# Substitutions in a nanobody against a bacterial ferredoxin

Target, the ferredoxin subunit of phenylpropionate dioxygenase: MTWIRACEIDAVDDGEATVLQRSPEPPVAVFNVGGEFFATDDTCTHDNYSLADGYIDDEVVECPLHMAKFCIRTGKVLSPPATRGLTSYPVKVEDGAVYVDV

Starting binder, a nanobody (VHH): QVQLVESGGGLVQAGGSLRLSCGASGTISDFDYTGWYRQASGKQRELVASISRSGRTRYADSVKGRFTISRDNAKNTVYLQMNSLKPEDTAVYYCKALDYRDGEVYRYWGQGTQVTVSS

Predicted starting complex, target first:
């Protein structure tokens, strides 16, 4: 359990996402949905594209390559072609910054 | 618990203006996010406008240039100024607020106010 500072709260607008880069661990996508922040694996489980670059509609992100859809809140697969979900990470906001528990 | 109360809705002719108010029983300047959403009959709720703690705003494409969200901390109120109203703006308008405190997120919704735009 390790809280990592991902971004300032105002750095990611409503309906947008950013990437928390990690090394050697895979990157984490951080989403702003209606002012609420969520974090999942950034790598689509069907292909290796970044979900932070995906199409975001409410709590759903669509991978830009093959239209796989995932629930941003839970990481669950919502549509083919993906069959495996994403890891969802706890998030907290403190002192104007978003932290992710990786 | 914080309560949000919307007001300012009503019937207005196309081309007219309304100003919606969202009052809070708590201190509205402490909210990290305040947003106006609307739901037309038979449709999904959609974001209309939002304002962050630092004052960054976002608007739905359908209302850009016509609607303005603002926050007045002295009056403990968030406003939605709606100009050049169209019949397609007819909906129930809801205020939403988020408060991040002590590692928790608190989400608040108002009861809604009806806006009806006649041609």
């Amino acid at each position: 359990m390790t809280w990592i500072r991902a971004c300032e709260i105002d750095a990611v607008d409503d309906g947008e996402a950013t990437v928390l880069q990690r090394s050697p661990e895979p990157p984490v996508a951080v989403f702003n949905v209606g002012g609420e922040f969520f974090a999942t694996d950034d790598t689509c489980t069907h292909d290796n594209y970044s979900l932070a670059d995906g199409y975001i509609d409410d709590e759903v992100v669509e991978c830009p390559l093959h239209m796989a859809k995932f629930c941003i809140r839970t990481g669950k697969v919502l549509s083919p072609p993906a069959t495996r979900g994403l890891t969802s990470y706890p998030v907290k906001v403190e002192d104007g910054a978003v932290y992710v528990d990786v | 618990q914080v309560q949000l109360v919307e007001s300012g809705g009503g019937l207005v002719q196309a081309g007219g203006s309304l100003r919606l108010s969202c009052g809070a029983s708590g201190t509205i300047s402490d909210f990290d996010y305040t947003g106006w959403y609307r739901q037309a009959s038979g449709k999904q709720r959609e974001l209309v406008a939002s304002i962050s703690r630092s004052g960054r705003t976002r608007y739905a494409d359908s209302v850009k240039g016509r609607f303005t969200i603002s926050r007045d901390n002295a009056k403990n109120t968030v406003y939605l100024q709606m100009n050049s109203l169209k019949p397609e703006d007819t909906a129930v308008y809801y205020c939403k607020a988020l408060d991040y405190r002590d590692g928790e997120v608190y989400r608040y919704w108002g009861q809604g106010t009806q806006v009806t735009v006649s041609s």

The site on the target is rich in acidic residues. It includes the loop from Ile9 to Asp14, the turn at Gly34 and Gly35, the neighbouring strand residues Asn32, Glu36 and Phe37, and a strand from Val91 to Glu94. Arg73 lies nearby.

All structures and outcomes here are computed predictions, not laboratory measurements. Each step alters the working design, meaning the best binder so far. Numbering runs sequentially along each chain and follows no antibody scheme.

## Step 1: Y33N

The binder's Tyr33, in CDR1, hydrogen-bonds to the target's Asp14 and rests against Asp14, Gly34 and Gly35. Does Y33N affect binding?

It seems to: predicted binding weakens sharply, and no reliable pose emerges. Glycines leave backbone exposed for a flat ring to cover, which a small amide probably cannot do.

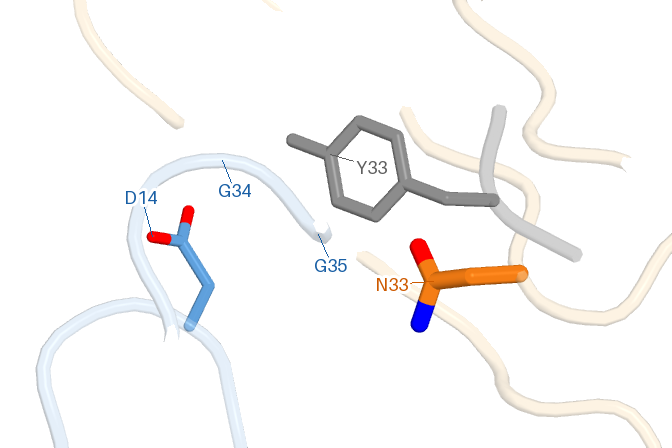
Y33N beside Asp14, Gly34 and Gly35, with the old side chain gray, the new one orange and target residues blue. Only one of the repeated predictions is pictured each time, with dashes for its possible hydrogen bonds; the text goes by what most predictions agree on, which may be fewer bonds.

## Step 2: Y100V

Tyr100, in the binder's CDR3, contacts the target's Ile9 and Val93 and hydrogen-bonds to the backbone of Gly35 and Phe37. Does Y100V outperform the working design?

No, it is predicted to do far worse, with its placement uncertain. Valine is hydrophobic but probably too short, and it has no hydroxyl to offer the backbone.

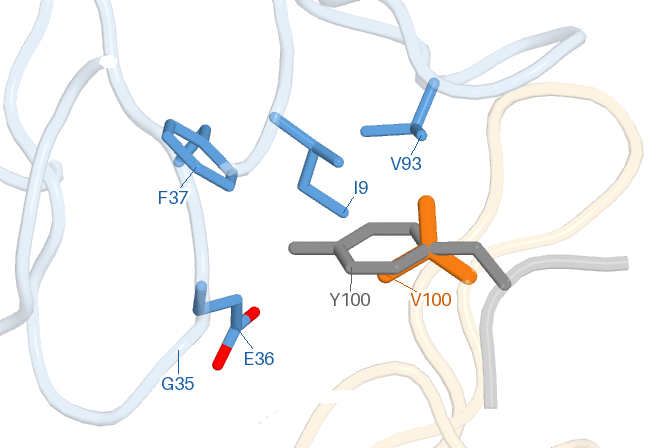
Y100V overlaid on the earlier pose, near the target's Ile9, Gly35, Phe37 and Val93.

## Step 3: Y33Q

The binder's Tyr33 still spans the target's Asp14 and glycine turn. Does Y33Q raise binding?

It doesn't; predicted binding falls, though less steeply than with asparagine, and the pose is unresolved. A longer amide apparently still cannot replace the ring.

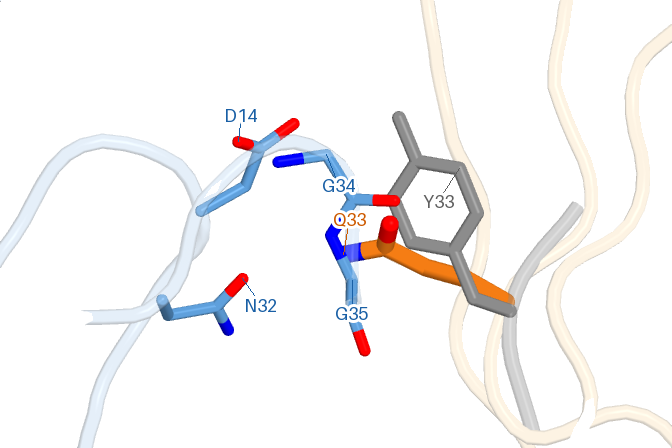
Y33Q overlaid on the earlier pose, near the target's Asp14, Asn32, Gly34 and Gly35.

## Step 4: L98K

The binder's Leu98, in CDR3, lies against the target's Gly35 and Glu36. Is L98K a downgrade?

Yes, a predicted downgrade, with no dependable pose. Lysine could in principle pair with Glu36, but a long, charged chain may fit poorly so close to the turn.

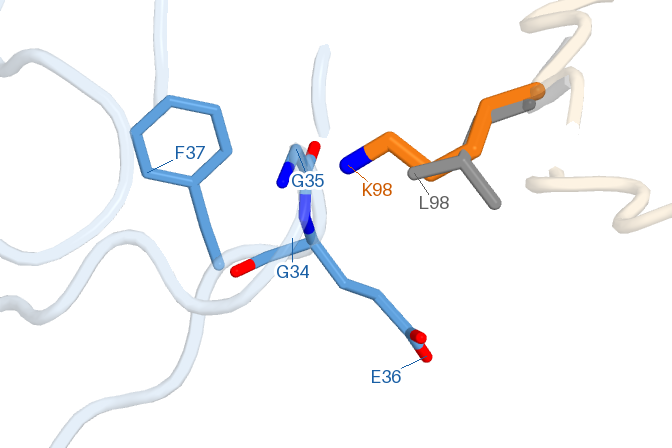
L98K overlaid on the earlier pose, near the target's Gly34 to Phe37.

## Step 5: V105N and R107K

In the binder's CDR3, Val105 grazes the target's Glu36, while Arg107 forms a salt bridge with it and sits near the like-charged Arg73. Do V105N and R107K together affect binding?

They seem to: modelled binding weakens and the pose becomes uncertain. Lysine may bridge to Glu36 less well than arginine, but neither substitution is tested alone.

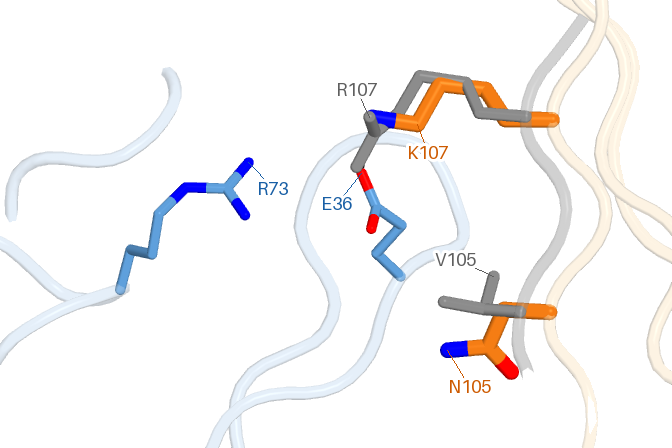
V105N and R107K with the target's Glu36 and Arg73.

## Step 6: D32Y

The binder's Asp32, in CDR1, leans on the target's Ile9. Does D32Y outperform the working design?

Yes, it is predicted to, and it is carried forward. Tyr32 also contacts Ile9, and the binder's Val105 settles against the target's Glu36. A ring probably suits isoleucine better than a carboxylate does, and losing a negative charge may help on this acidic surface.

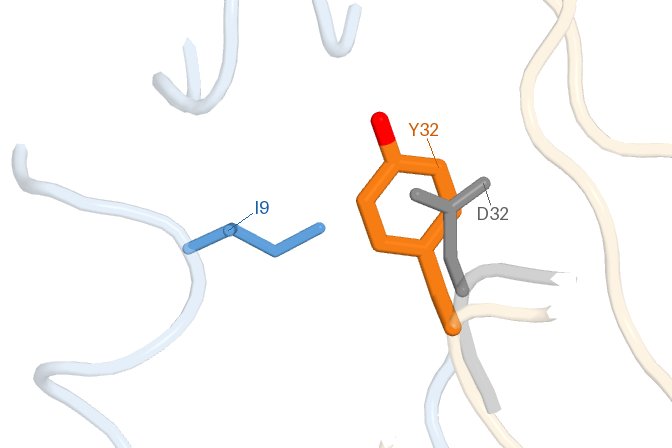
D32Y beside the target's Ile9.

## Step 7: L98F

The binder's Leu98 remains beside the target's Gly35 and Glu36. Does L98F raise binding?

It doesn't; predicted binding drops steeply, leaving no trustworthy pose. Phenylalanine keeps the position hydrophobic, so its bulk and rigidity are the likely trouble.

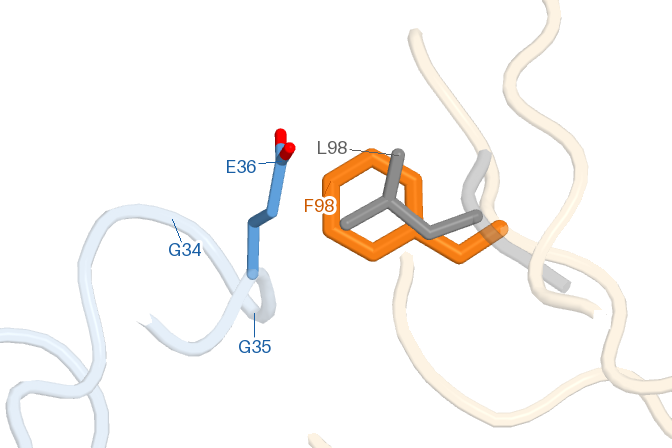
L98F overlaid on the earlier pose, near the target's Gly34, Gly35 and Glu36.

## Step 8: L98V

L98V replaces the same binder leucine over the target's Gly35 and Glu36. Is it a downgrade?

No, it is a predicted upgrade and joins the working design. Val98 touches only Glu36, but the binder's Tyr32 now reaches Gly35 and hydrogen-bonds to the target's Asn32 and Ile9 backbone. The smaller side chain may let neighbouring residues sit closer.

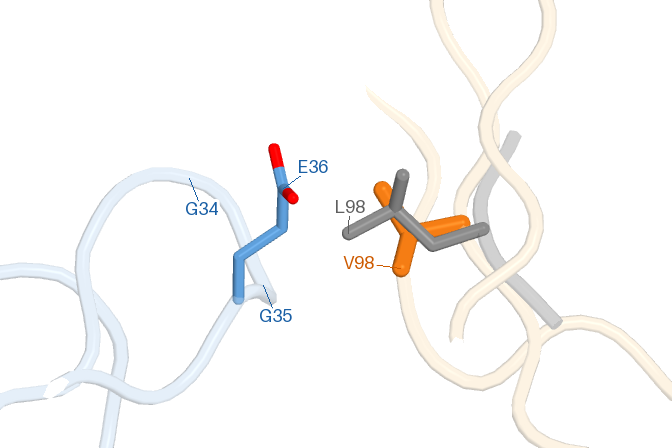
L98V beside the target's Gly34, Gly35 and Glu36.

## Step 9: R56Q

The binder's Arg56, in CDR2, lies against the target's Asp13, forms a salt bridge with it and hydrogen-bonds to the Asp10 backbone. Does R56Q affect binding?

It seems to: computed binding weakens. Gln56 still touches Asp13 but makes neither polar link, suggesting that this acidic loop favors arginine's charge and reach.

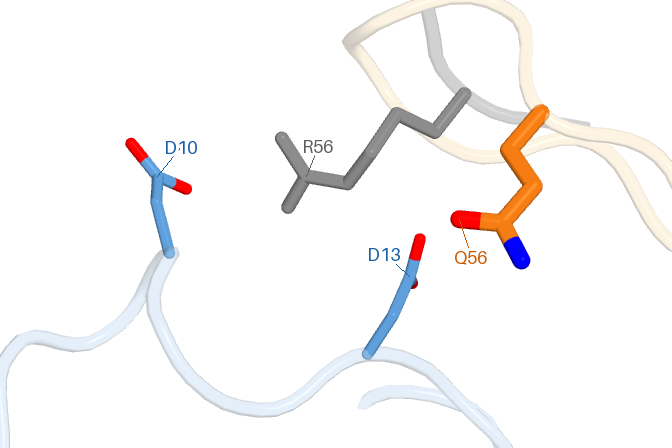
R56Q beside the target's Asp10 and Asp13.

## Step 10: S52I

The binder's Ser52, in CDR2, has no consistent contact with the target. Does S52I outperform the working design?

Yes, it does in the prediction, and it is kept. Ile52 only brushes the target's Asp10 and Asp13. Elsewhere the binder's Tyr33 regains its hydrogen bond to Asp14, Ser54 rests on Asp10 and Val98 meets Gly35, while Lys96 loses a salt bridge to Glu36. The benefit may be indirect, through the seating of the loops.

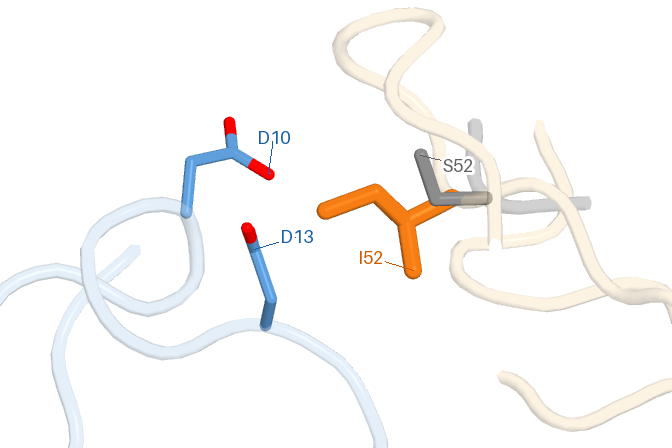
S52I beside the target's Asp10 and Asp13.

## Step 11: D99E and V105A

In the binder's CDR3, Asp99 makes no lasting target contact, and Val105 rests on the target's Glu36. Do D99E and V105A together raise binding?

They do, by prediction, and both enter the working design. Glu99 makes no lasting contact either, and Ala105 only skims Glu36. The binder's Val98 gains contact with Glu36, while Tyr100 stops packing against the target's Phe37. These shifts do not explain the gain, and neither substitution can be credited alone.

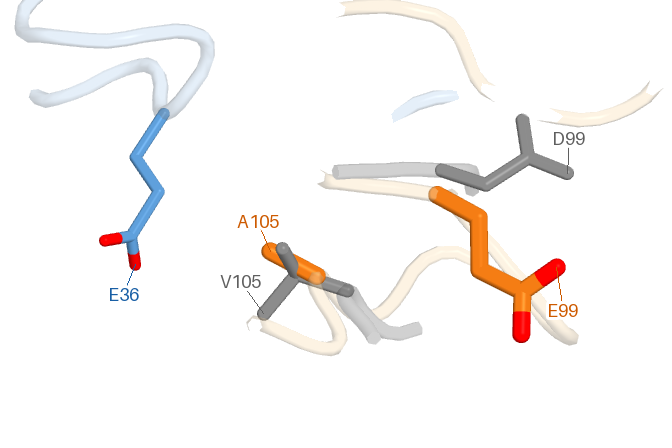
D99E and V105A with the target's Glu36.

## Step 12: V98R

The binder's Val98 sits against the target's Gly35 and Glu36. Is V98R a downgrade?

Yes, a large predicted downgrade, without a credible pose. As with lysine and phenylalanine, the side chain probably needs more room than exists here, however attractive Glu36's charge might be.

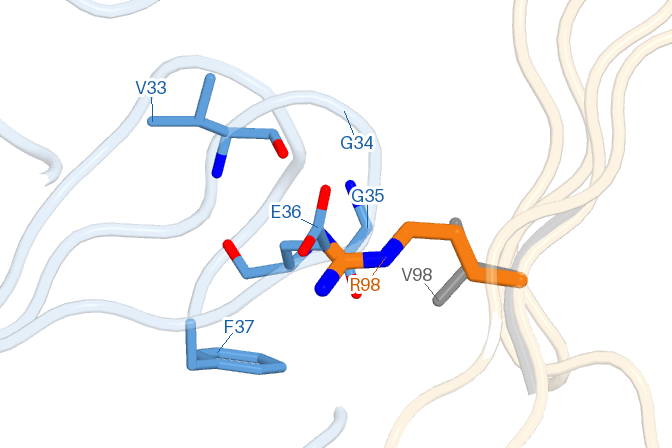
V98R overlaid on the earlier pose, near the target's Val33 to Phe37.

## Step 13: Y32H and R58Y

The binder's Tyr32 contacts the target's Ile9, Gly35 and Phe37 and hydrogen-bonds to Asn32 and the Ile9 backbone. Arg58, in the binder's CDR2, lies against Asp14 in a salt bridge. Do Y32H and R58Y together affect binding?

They seem to: predicted binding weakens. His32 keeps only Ile9, and Tyr58 makes no stable contact. Among other shifts, the binder's Ser50 loses a hydrogen bond to Asp14 and Arg53 a salt bridge to Asp10, while Leu47 and Ile52 gain contacts with that loop. This step alone cannot apportion the loss.

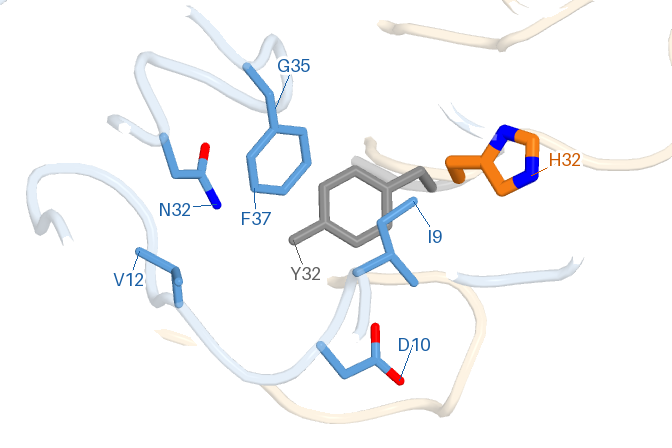
Y32H near the target's Ile9, Asp10, Asn32, Gly35 and Phe37.

## Step 14: Y33I and Y100E

The binder's Tyr33 covers the target's Asp14 and glycine turn, while Tyr100 touches Ile9, Val93 and the backbone of Gly35 and Phe37. Does Y33I with Y100E outperform the working design?

No, it is predicted to do far worse, with no settled pose. Both rings are gone, and glutamate brings negative charge to a hydrophobic patch on an acidic face. Either change could account for the loss.

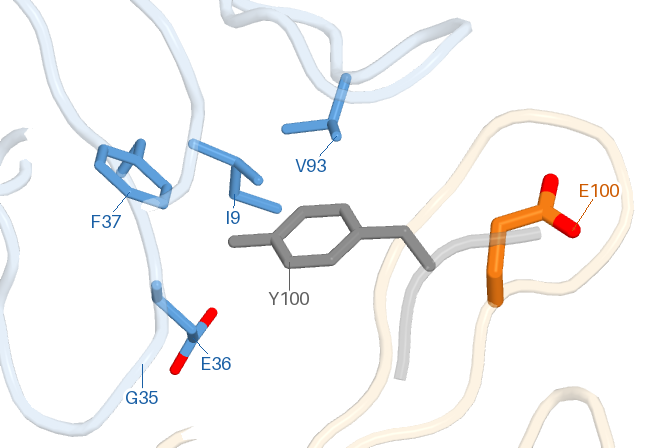
Y100E overlaid on the earlier pose, near the target's Ile9, Gly35, Phe37 and Val93.

## Step 15: G103Y

The binder's Gly103, in CDR3, makes a backbone-to-backbone hydrogen bond with the target's Val93. Does G103Y raise binding?

It doesn't; modelled binding falls. Tyr103 keeps that bond and even adds contacts with the target's Lys92 and Glu94, so the contacts do not explain the loss. The loop may need a backbone shape that glycine adopts more easily.

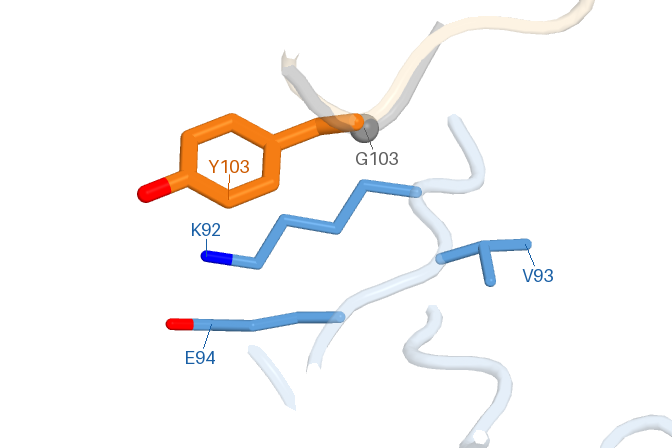
G103Y beside the target's Lys92, Val93 and Glu94.

## Step 16: Y32H

The binder's Tyr32 touches the target's Ile9, Gly35 and Phe37, with hydrogen bonds to Asn32 and the Ile9 backbone. Is Y32H alone a downgrade?

No, it is predicted to be essentially a lateral move, and Tyr32 stays. His32 keeps the packing without the hydrogen bonds, so the ring seems to matter most. Other contacts shuffle, and the binder's Arg53 again loses its bridge to Asp10. This points to R58Y, alone or in combination, as the cost in step 13.

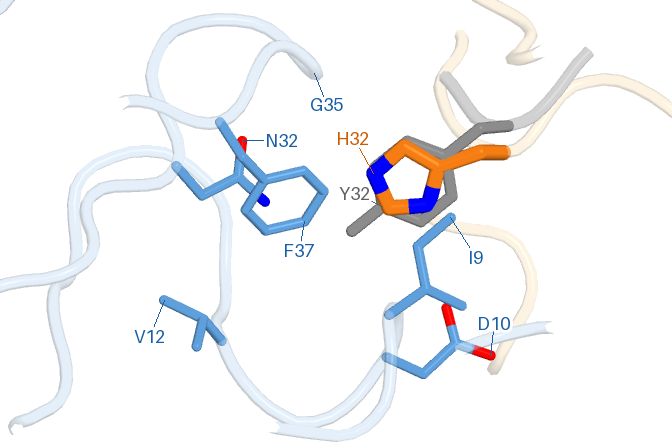
Y32H near the target's Ile9, Asp10, Asn32, Gly35 and Phe37.

## Step 17: G103F

The binder's Gly103 still pairs its backbone with that of the target's Val93. Does G103F affect binding?

It seems to: predicted binding weakens. Like tyrosine, Phe103 keeps the bond and touches the target's Lys92 and Glu94. The hydroxyl is therefore an unlikely culprit, leaving ring bulk or lost flexibility as plausible causes.

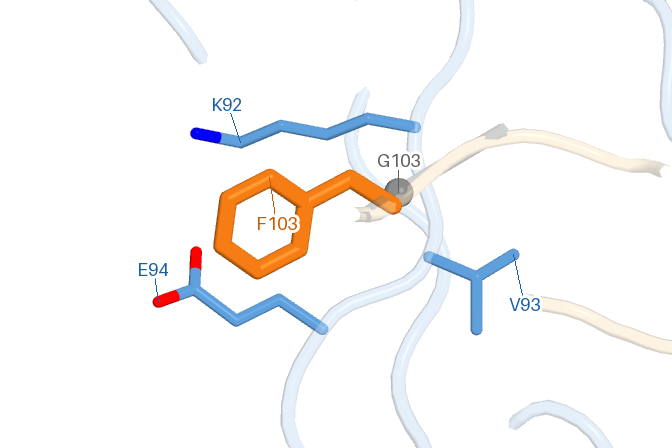
G103F beside the target's Lys92, Val93 and Glu94.

## The resulting design

The best design comes from step 11 and carries D32Y, S52I, L98V, D99E and V105A. It is predicted to bind far better than the start, with a confidently modelled interface.

Its sequence: QVQLVESGGGLVQAGGSLRLSCGASGTISDFYYTGWYRQASGKQRELVASIIRSGRTRYADSVKGRFTISRDNAKNTVYLQMNSLKPEDTAVYYCKAVEYRDGEAYRYWGQGTQVTVSS

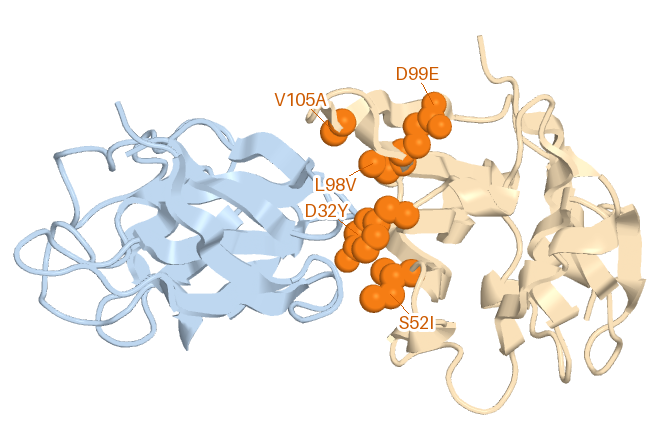
The final complex, with the target pale blue, the binder pale orange and side chains that differ from the start as orange spheres.

## What this target wants

The predictions favor tyrosines at binder positions 33 and 100, one covering the target's Asp14 and glycine turn, the other touching Ile9 and Val93 while hydrogen-bonding to backbone. Position 32 favors a ring against Ile9, with tyrosine and histidine about equal.

Positive charge suits the target's exposed acids: the binder's Arg56 pairs with Asp13 and, on less direct evidence, Arg58 with Asp14 and Arg107 with Glu36. Position 98 favors compact valine, and position 103 glycine. Isoleucine is preferred to serine at 52, while Glu99 and Ala105 are supported only as a pair.

The predictions argue against removing the rings at 33 and 100, neutralizing Arg56, placing long or bulky side chains at 98, and putting aromatics at 103, even when they add contacts.